# Antibody replacements against a Brevundimonas BLUF domain-containing protein

Target sequence: MIDRLVYRSQVENVPPEVTLERIFRISVPKNARLQITGALGFSGRNYIQLLEGPRPALDDLLQSLRAEPRHSNLRVLLRGSSQRQLLPNWSMARVDLARAAPRLDALLEAGGGLGLVTLMATLAHEGVTA

Starting antibody Fv: VH: QVQLVQSGAEVKKPGASVKVSCKASGYTFTNSSSNWVRQAPRQGLEWMGMIILASGRTRYAQKFKDRVTMTRDTSTSTVYMELSSLRSEDTAVYYCARRVSSGYFENKIYWGQGTLVTVSS VL: DIVMTQTPLSLSVTPGQPASISCRSSESVTLLEELIVLYWYLHKPGQPPQLLIYLVSKRASGVPDRFSGSGSGTDFTLKISRVEAEDVGVYYCMQDVGGKSTFGGGTKVEIK

In silico complex, binder last:
């Protein structure tokens, strides 16, 4: 059993590319220690993050994220458990939400839900030959 | 540009062990996972297992779980695959494949050049 | 582990003619009822495997549009609309549920 959540939050007073770089630098080793895998994307004014891991670890991480001053208005859009992990390959995958902007906007208007989880996981699994 | 460089060819006797390395040149990213795939002569591709560089967590194919150990050194961006109790059917080319996700770049997959391991009596 | 079964084992194709390769999984490779972690690779002698198709039907960068993938449930198909000399090699399907990948047995494609 793996716990899963997707949330959105809003940018606070820092250019998003700077904040994303800091999040990746901090989150990769932290997620590794906590046995959390995830994906993170940016949608203009919002961070969107999909997280998977042990329930106690996700509870602790979510509490820390709510206290984080670099974003605000954190809303959990879906939470549940599953037997199959969606994001087994990364402590924090980067997803390019700009490629999906019209679909993303529609999903957020509908409240996020399973469609948003599917979009994030799909973008994380996208293969690019080097 | 990232390249994966694997250690050189090895000749081993039955019952020995082999340890193959795979090092990323250019960047040292811990936000990656590495898979090992082998191909024996006249055989298909066979997945052996994977390791997440940041955590060291592994998943092994059932066939290899008792003989394979994958480890990593995050400071050098190197992963290792060790296969023990070698048999002649373990003669194969061993490939590493690494999935990398970094800040502003797209997710990418890279392949090493392959390492020939020959097990002969 | 999820077993992937490919048919046929080999194909001899007249240049310019279509080819079709089937792949069957021993259990569902669908996540969240929509995300199907099913891939196709081409392996040519002396080269690392080349990703052709990811997530059933999406072509990897630089892969010509004569390659297409389809399928659902446990049954998947790779089609080459017109086989060219550069398409010779062994084709593999692969699933990646839970980070435990498995390959099909391979389909060798040759030119007549």
């Amino acid at each position: 059993m793996i716990d899963r959540l997707v949330y959105r939050s809003q940018v606070e007073n820092v250019p998003p590319e700077v904040t994303l770089e800091r999040i990746f630098r901090i989150s990769v080793p932290k997620n590794a220690r906590l046995q959390i895998t995830g994906a993170l994307g940016f949608s203009g004014r919002n961070y969107i993050q999909l997280l998977e891991g042990p329930r106690p670890a996700l509870d602790d991480l979510l509490q820390s994220l709510r206290a984080e001053p670099r974003h605000s208005n954190l809303r959990v859009l879906l939470r549940g458990s599953s037997q199959r992990q969606l994001l087994p390959n990364w402590s924090m995958a980067r997803v390019d939400l700009a490629r999906a902007a019209p679909r993303l906007d529609a999903l957020l208007e509908a409240g996020g839900g399973l469609g948003l989880v599917t979009l994030m996981a799909t973008l994380a699994h996208e293969g690019v030959t080097a | 540009q990232v390249q994966l460089v694997q250690s050189g060819a090895e000749v081993k006797k039955p019952g020995a062990s082999v340890k193959v390395s795979c090092k990323a040149s250019g960047y040292t990213f811990t936000n990656s996972s590495s898979n090992w795939v082998r191909q024996a002569p006249r055989q298909g591709l066979e997945w052996m297992g994977m390791i997440i560089l940041a955590s060291g967590r592994t998943r092994y194919a059932q066939k290899f779980k008792d003989r394979v150990t994958m480890t990593r050194d995050t400071s050098t961006s190197t992963v290792y695959m060790e296969l023990s109790s070698l048999r002649s059917e373990d003669t194969a080319v061993y490939y590493c494949a690494r999935r990398v996700s970094s800040g502003y770049f797209e997710n990418k997959i890279y392949w090493g050049q392959g390492t020939l391991v020959t097990v002969s009596s | 582990d999820i077993v992937m079964t490919q048919t046929p084992l080999s194909l001899s194709v007249t240049p310019g003619q279509p080819a079709s390769i089937s792949c069957r999984s021993s259990e569902s490779v669908t996540l969240l009822e929509e995300l199907i972690v099913l891939y196709w690779y081409l392996h040519k002698p002396g080269q690392p495997p080349q990703l052709l198709i990811y997530l059933v039907s999406k072509r990897a960068s630089g892969v010509p549009d004569r390659f297409s993938g389809s399928g659902s449930g446990t049954d998947f198909t790779l089609k080459i609309s017109r086989v060219e000399a550069e398409d010779v090699g062994v084709y593999y399907c692969m699933q990646d549920v839970g980070g435990k990948s498995t390959f099909g047995g391979g389909t060798k494609v040759e030119i007549k």

The target site spans helices (including L20, F24 and T118), a strand (M92 to R94) and loops (including R84, N89 and E126). Numbering is sequential along each chain, not by an antibody scheme.

All structures and binding effects are computed, and none has been tested experimentally. Each design is compared with the baseline, the best design so far.

## Design 1

Problem: Assess whether heavy-chain R57→P/G103→E with light-chain L35→V damages binding.

Solution: It does; predicted binding suffers. In the baseline, heavy-chain R57 grazes target Q35, the heavy-chain G103 backbone hydrogen-bonds to target R94, and light-chain L35 rests on target A121 and T122. The variant cannot be placed reliably, so the cause is unresolved.

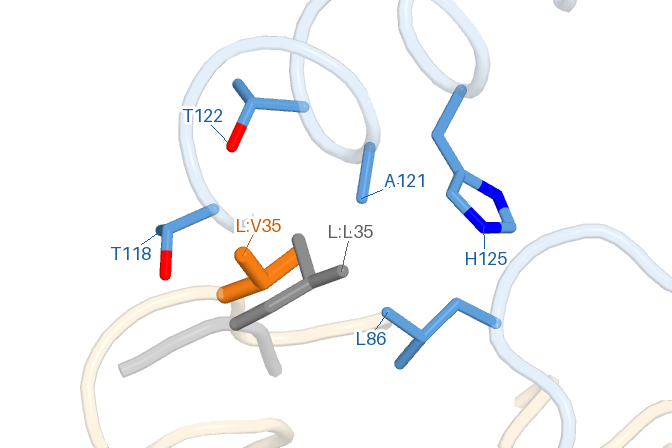
Light-chain L35→V (old side chain gray, new orange) with target A121 and T122 (blue). Dashes in these pictures mark polar contacts in a single prediction; the text follows the consensus of the predictions, so the two can differ.

## Design 2

Problem: Is binding better after heavy-chain R99→S, or not?

Solution: Not better; it is predicted to be worse. Arginine lies against target N89 and W90. Serine is probably too short to do so, though its pose is uncertain.

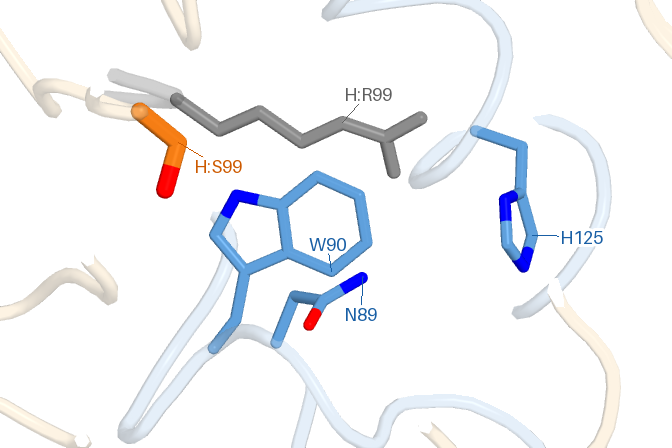
Heavy-chain R99→S with target N89, W90 and H125.

## Design 3

Problem: Does heavy-chain S32→N/R59→F make the antibody bind better?

Solution: No, modelled binding is worse. S32 skims target N89, and R59 makes a hydrogen bond to target Q85 that a phenylalanine side chain cannot. That loss may matter, but the replacements come together and yield no dependable pose.

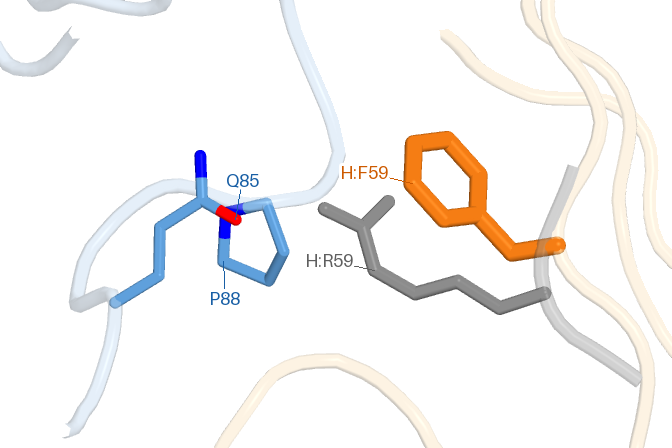
Heavy-chain R59→F, overlaid on the baseline pose, with target Q85 and P88.

## Design 4

Problem: Would heavy-chain N31→H likely compromise the antibody's hold?

Solution: Yes, a weaker hold is predicted. Asparagine meets target V28 and hydrogen-bonds to the target M92 backbone. A bulkier ring may fit poorly, although no reliable pose confirms this.

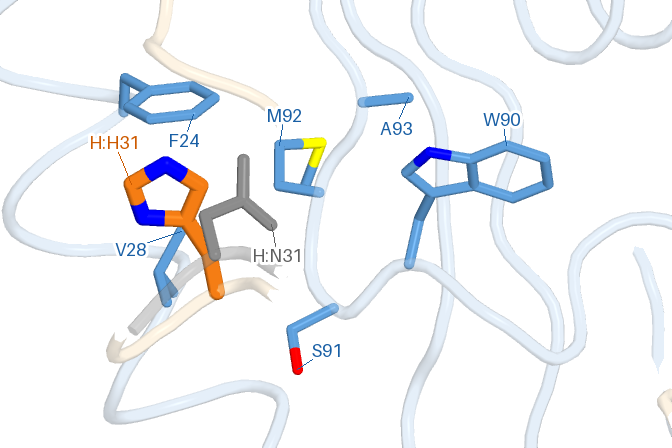
Heavy-chain N31→H with target F24, V28 and M92.

## Design 5

Problem: Would heavy-chain E106→P leave the antibody binding any differently from the baseline?

Solution: Yes, far more strongly in the prediction. Glutamate has no lasting contact, whereas proline sits against target R94. Heavy-chain Y104 and N107 also gain packing with target E21 and W90, respectively. Proline restricts the backbone and may hold CDR-H3 in a suitable shape. This becomes the baseline.

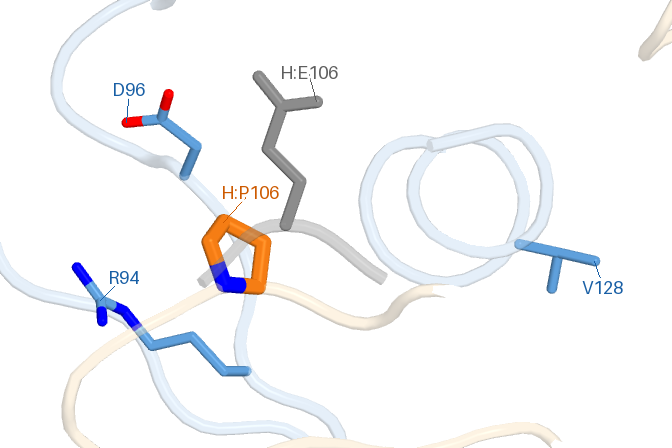
Heavy-chain E106→P with target R94, D96 and V128.

## Design 6

Problem: Sort heavy-chain G103→V with light-chain Y54→H into one of three bins: stronger binder, weaker binder, or no change.

Solution: Stronger binder, as modelled. Valine keeps glycine's backbone hydrogen bond to target R94 and adds packing against target L20, E21 and F24. Histidine only brushes target H125 and E126, where tyrosine rests on E126, and some packing elsewhere disappears. Covering the largely nonpolar helical patch plausibly outweighs these losses, though neither replacement is isolated. Both carry forward.

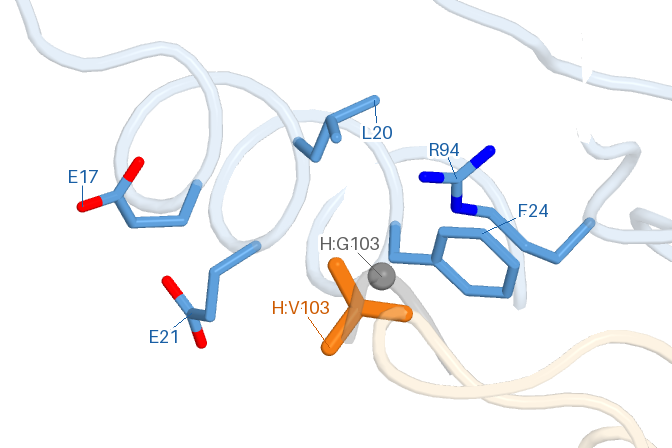
Heavy-chain G103→V with target L20, E21, F24 and R94.

## Design 7

Problem: Assess whether heavy-chain V103→P/K108→R with light-chain E34→G damages binding.

Solution: It doesn't; predicted binding improves. Proline keeps valine's packing but loses the hydrogen bond to target R94, and heavy-chain position 108 stays peripheral. Glycine gives up a salt bridge to target R103 and most contact with target T118, while light-chain V37 regains target H125. The contacts do not readily explain the gain; loop shape may contribute. All three replacements join the baseline.

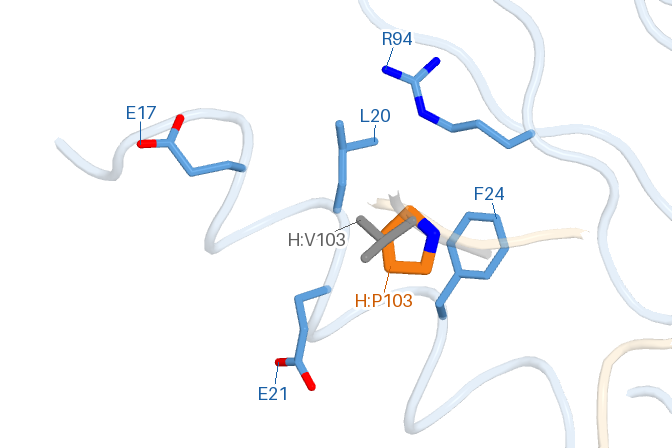
Heavy-chain V103→P with target L20, E21, F24 and R94.

## Design 8

Problem: Is binding better after heavy-chain S102→D with light-chain E33→I/L55→Y, or not?

Solution: Not better; it is predicted to be far worse. The first two positions make only glancing contact, before and after. Tyrosine adds hydrogen bonds to target H125 but loses leucine's packing against target T122, and heavy-chain R99 loses its hydrogen bond to target N89. These mixed changes leave the large drop unexplained.

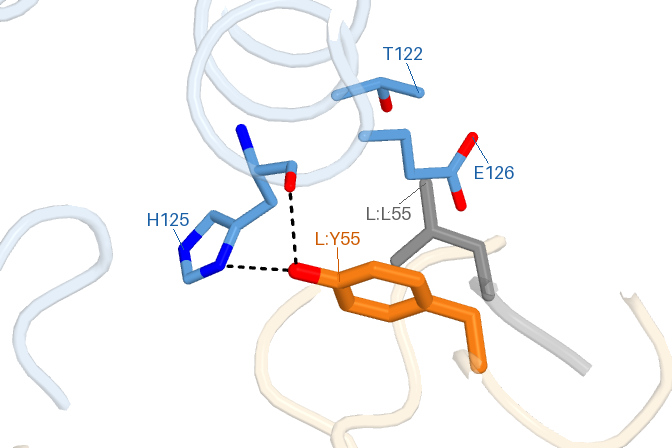
Light-chain L55→Y with target T122, H125 and E126.

## Design 9

Problem: Does light-chain M94→L make the antibody bind better?

Solution: No, computed binding stays about the same. Neither side chain steadily touches the target. The hydrogen bond from heavy-chain R99 to target N89 disappears, apparently at little cost. The baseline stands.

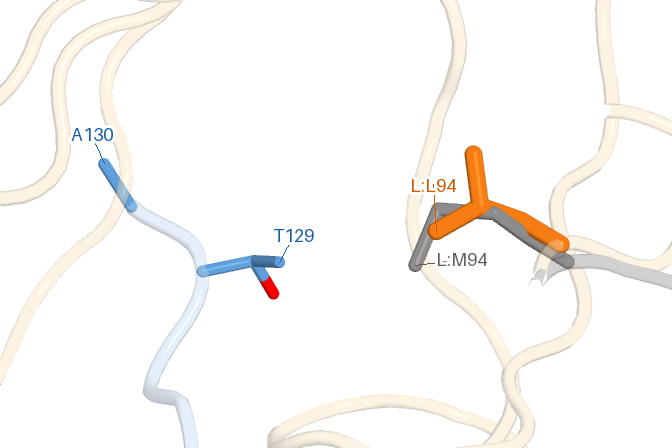
Light-chain M94→L with target T129 and A130.

## Design 10

Problem: Would heavy-chain I52→E/N107→V with light-chain T30→Q likely compromise the antibody's hold?

Solution: Unlikely; the predicted hold is about the same. Glutamate hydrogen-bonds to target S91, which isoleucine only grazes. Valine trades asparagine's bond to the target A124 backbone for a backbone bond with target R94, and glutamine preserves the backbone bond to target R84. Contacts with target N89 thin overall, so gains and losses may cancel. The replacements are not kept.

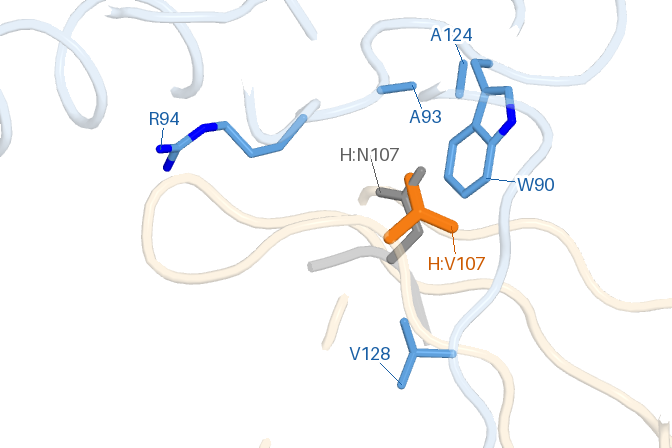
Heavy-chain N107→V with target W90, A93, R94 and A124.

## Design 11

Problem: Would heavy-chain S102→E leave the antibody binding any differently from the baseline?

Solution: No, essentially no difference is predicted. Both residues merely skim target F24 and R94, so the added charge seems to find no partner. The baseline remains.

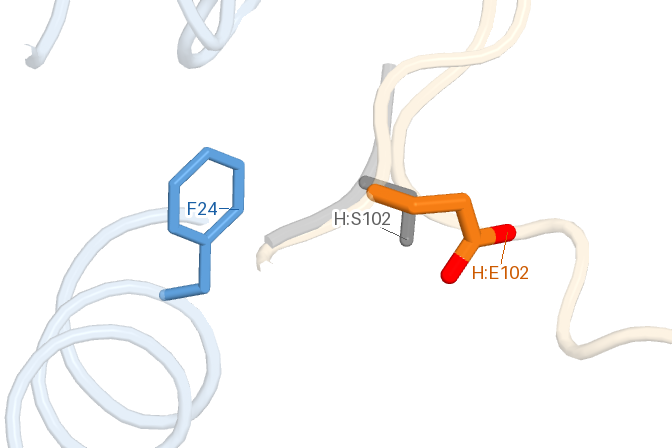
Heavy-chain S102→E with target F24.

## Design 12

Problem: Sort light-chain K58→E into one of three bins: stronger binder, weaker binder, or no change.

Solution: No change in modelled binding. Lysine lies against target E126 and forms a salt bridge; glutamate does neither. Salt bridges exposed to water often contribute little, which may apply here. Lysine stays.

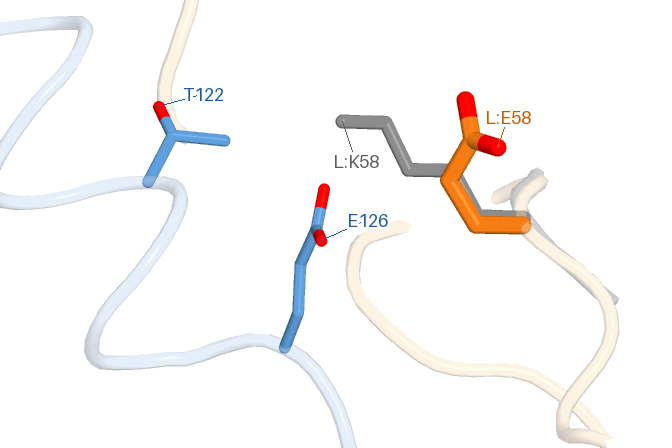
Light-chain K58→E with target T122 and E126.

## Design 13

Problem: Assess whether light-chain L32→W damages binding.

Solution: It doesn't; predicted binding is stable. Tryptophan retains leucine's contacts with target L86, V117 and T118, reaches target L114 and hydrogen-bonds to T118. Leucine perhaps covers this patch well enough already, and it stays.

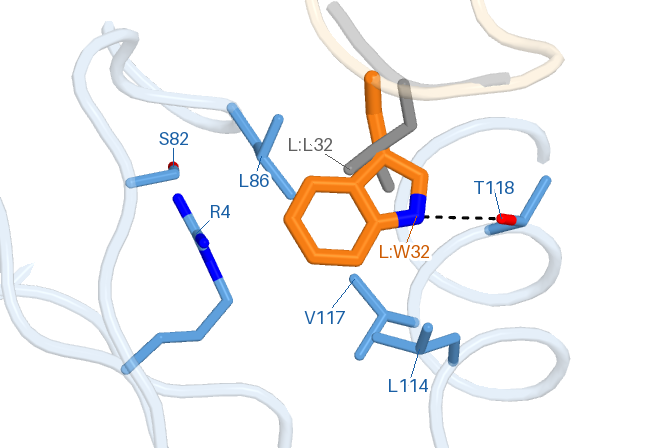
Light-chain L32→W with target L86, L114, V117 and T118.

## Design 14

Problem: Is binding better after heavy-chain I109→W with light-chain L32→W, or not?

Solution: Not better; computed binding is worse. Light-chain W32 packs much as in Design 13, also reaching target R4, but heavy-chain W109 loses isoleucine's contact with target T129. Since L32→W alone is neutral, I109→W is the likely cause, perhaps through its bulk.

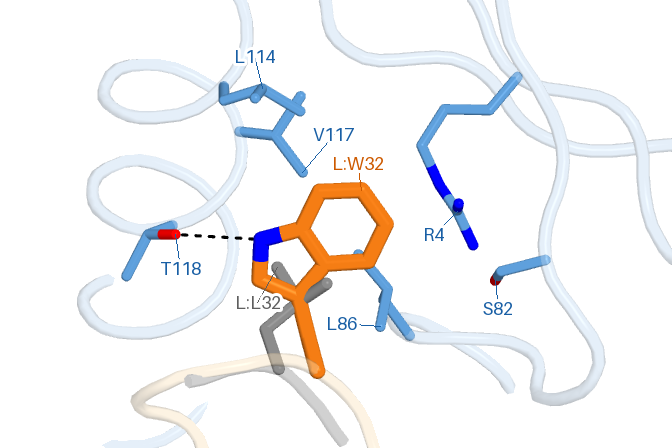
Light-chain L32→W with target R4, L86, L114, V117 and T118.

## Design 15

Problem: Does heavy-chain R99→K make the antibody bind better?

Solution: No, expected binding stays about the same. Lysine lacks arginine's hydrogen bond to target N89 but lies against target N89 and W90. Set beside serine in Design 2, this suggests that length, and possibly positive charge, matters more than that bond. Arginine stays.

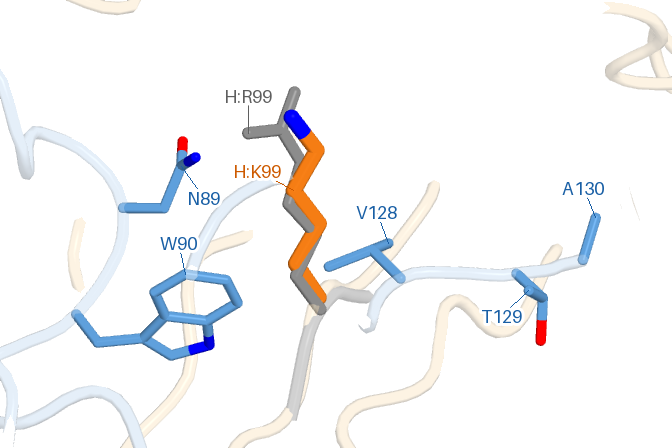
Heavy-chain R99→K with target N89 and W90.

## Design 16

Problem: Would heavy-chain T30→L with light-chain T30→E/M94→S likely compromise the antibody's hold?

Solution: Unlikely; the modelled hold stays about the same. Leucine firms up a faint contact with target V28, and light-chain position 94 still lacks a steady partner. Glutamate keeps threonine's bond to target R84, presumably because it comes from the backbone. None carries forward.

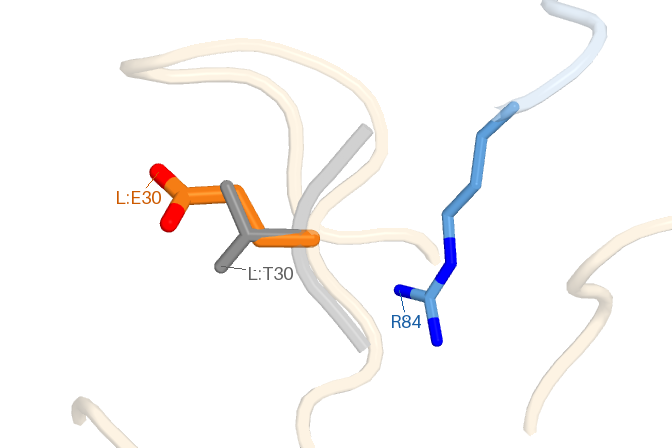
Light-chain T30→E with target R84.

## Design 17

Problem: Would heavy-chain S55→A/I109→V with light-chain H54→Y leave the antibody binding any differently from the baseline?

Solution: No, essentially no differently in the prediction. Alanine and tyrosine preserve packing against target A32 and E126, respectively. Valine loosens the contact with target T129 but still brushes that loop, which may suffice. The baseline holds.

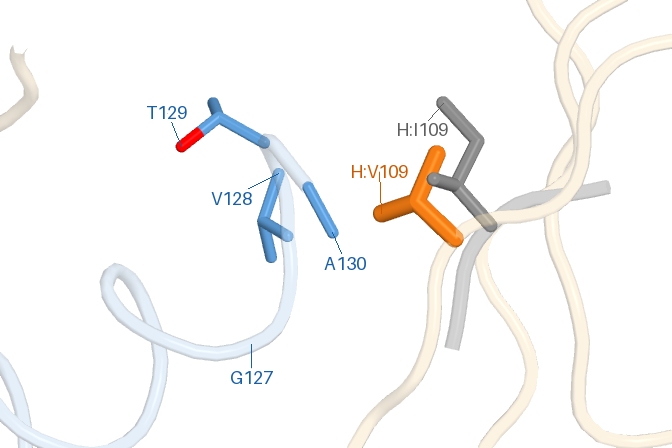
Heavy-chain I109→V with target G127, V128, T129 and A130.

## What the target wants

Design 7 is the overall best, carrying heavy-chain G103→P/E106→P/K108→R and light-chain E34→G/Y54→H. It is predicted to bind far better than the start, with a confidently modelled interface.

Final sequence: VH: QVQLVQSGAEVKKPGASVKVSCKASGYTFTNSSSNWVRQAPRQGLEWMGMIILASGRTRYAQKFKDRVTMTRDTSTSTVYMELSSLRSEDTAVYYCARRVSSPYFPNRIYWGQGTLVTVSS VL: DIVMTQTPLSLSVTPGQPASISCRSSESVTLLEGLIVLYWYLHKPGQPPQLLIHLVSKRASGVPDRFSGSGSGTDFTLKISRVEAEDVGVYYCMQDVGGKSTFGGGTKVEIK

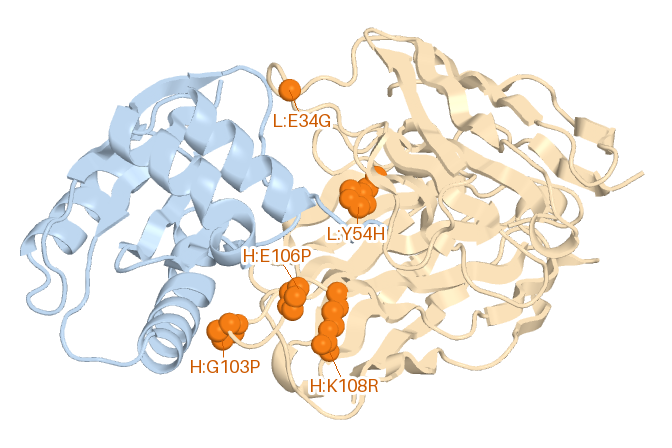
The final complex, with target pale blue, antibody pale orange and side chains that differ from the start as orange spheres.

The predictions most clearly favor proline at heavy-chain 106, probably for loop shape, since it has no steady contact in the final design. Valine and proline at heavy-chain 103 each accompany improvements, suggesting that target L20, E21 and F24 suit a compact nonpolar partner. Elsewhere on the heavy chain, the predictions favor asparagine at 31 against the target strand, arginine or lysine at 99 beside target N89, and isoleucine or valine at 109 near target T129.

Light-chain L31, L32, L35 and L55 supply nonpolar packing around target L86 and the V117 to H125 helix, with tryptophan tolerated at 32. Light-chain E27 and nearby backbone groups engage target R84. Heavy-chain 102 and light-chain 58 and 94 tolerate the single replacements tried.

The predictions disfavor heavy-chain H31, S99 and probably W109, along with the combinations in Designs 1, 3 and especially 8, where no single cause is isolated. Extra contacts alone do not ensure stronger predicted binding.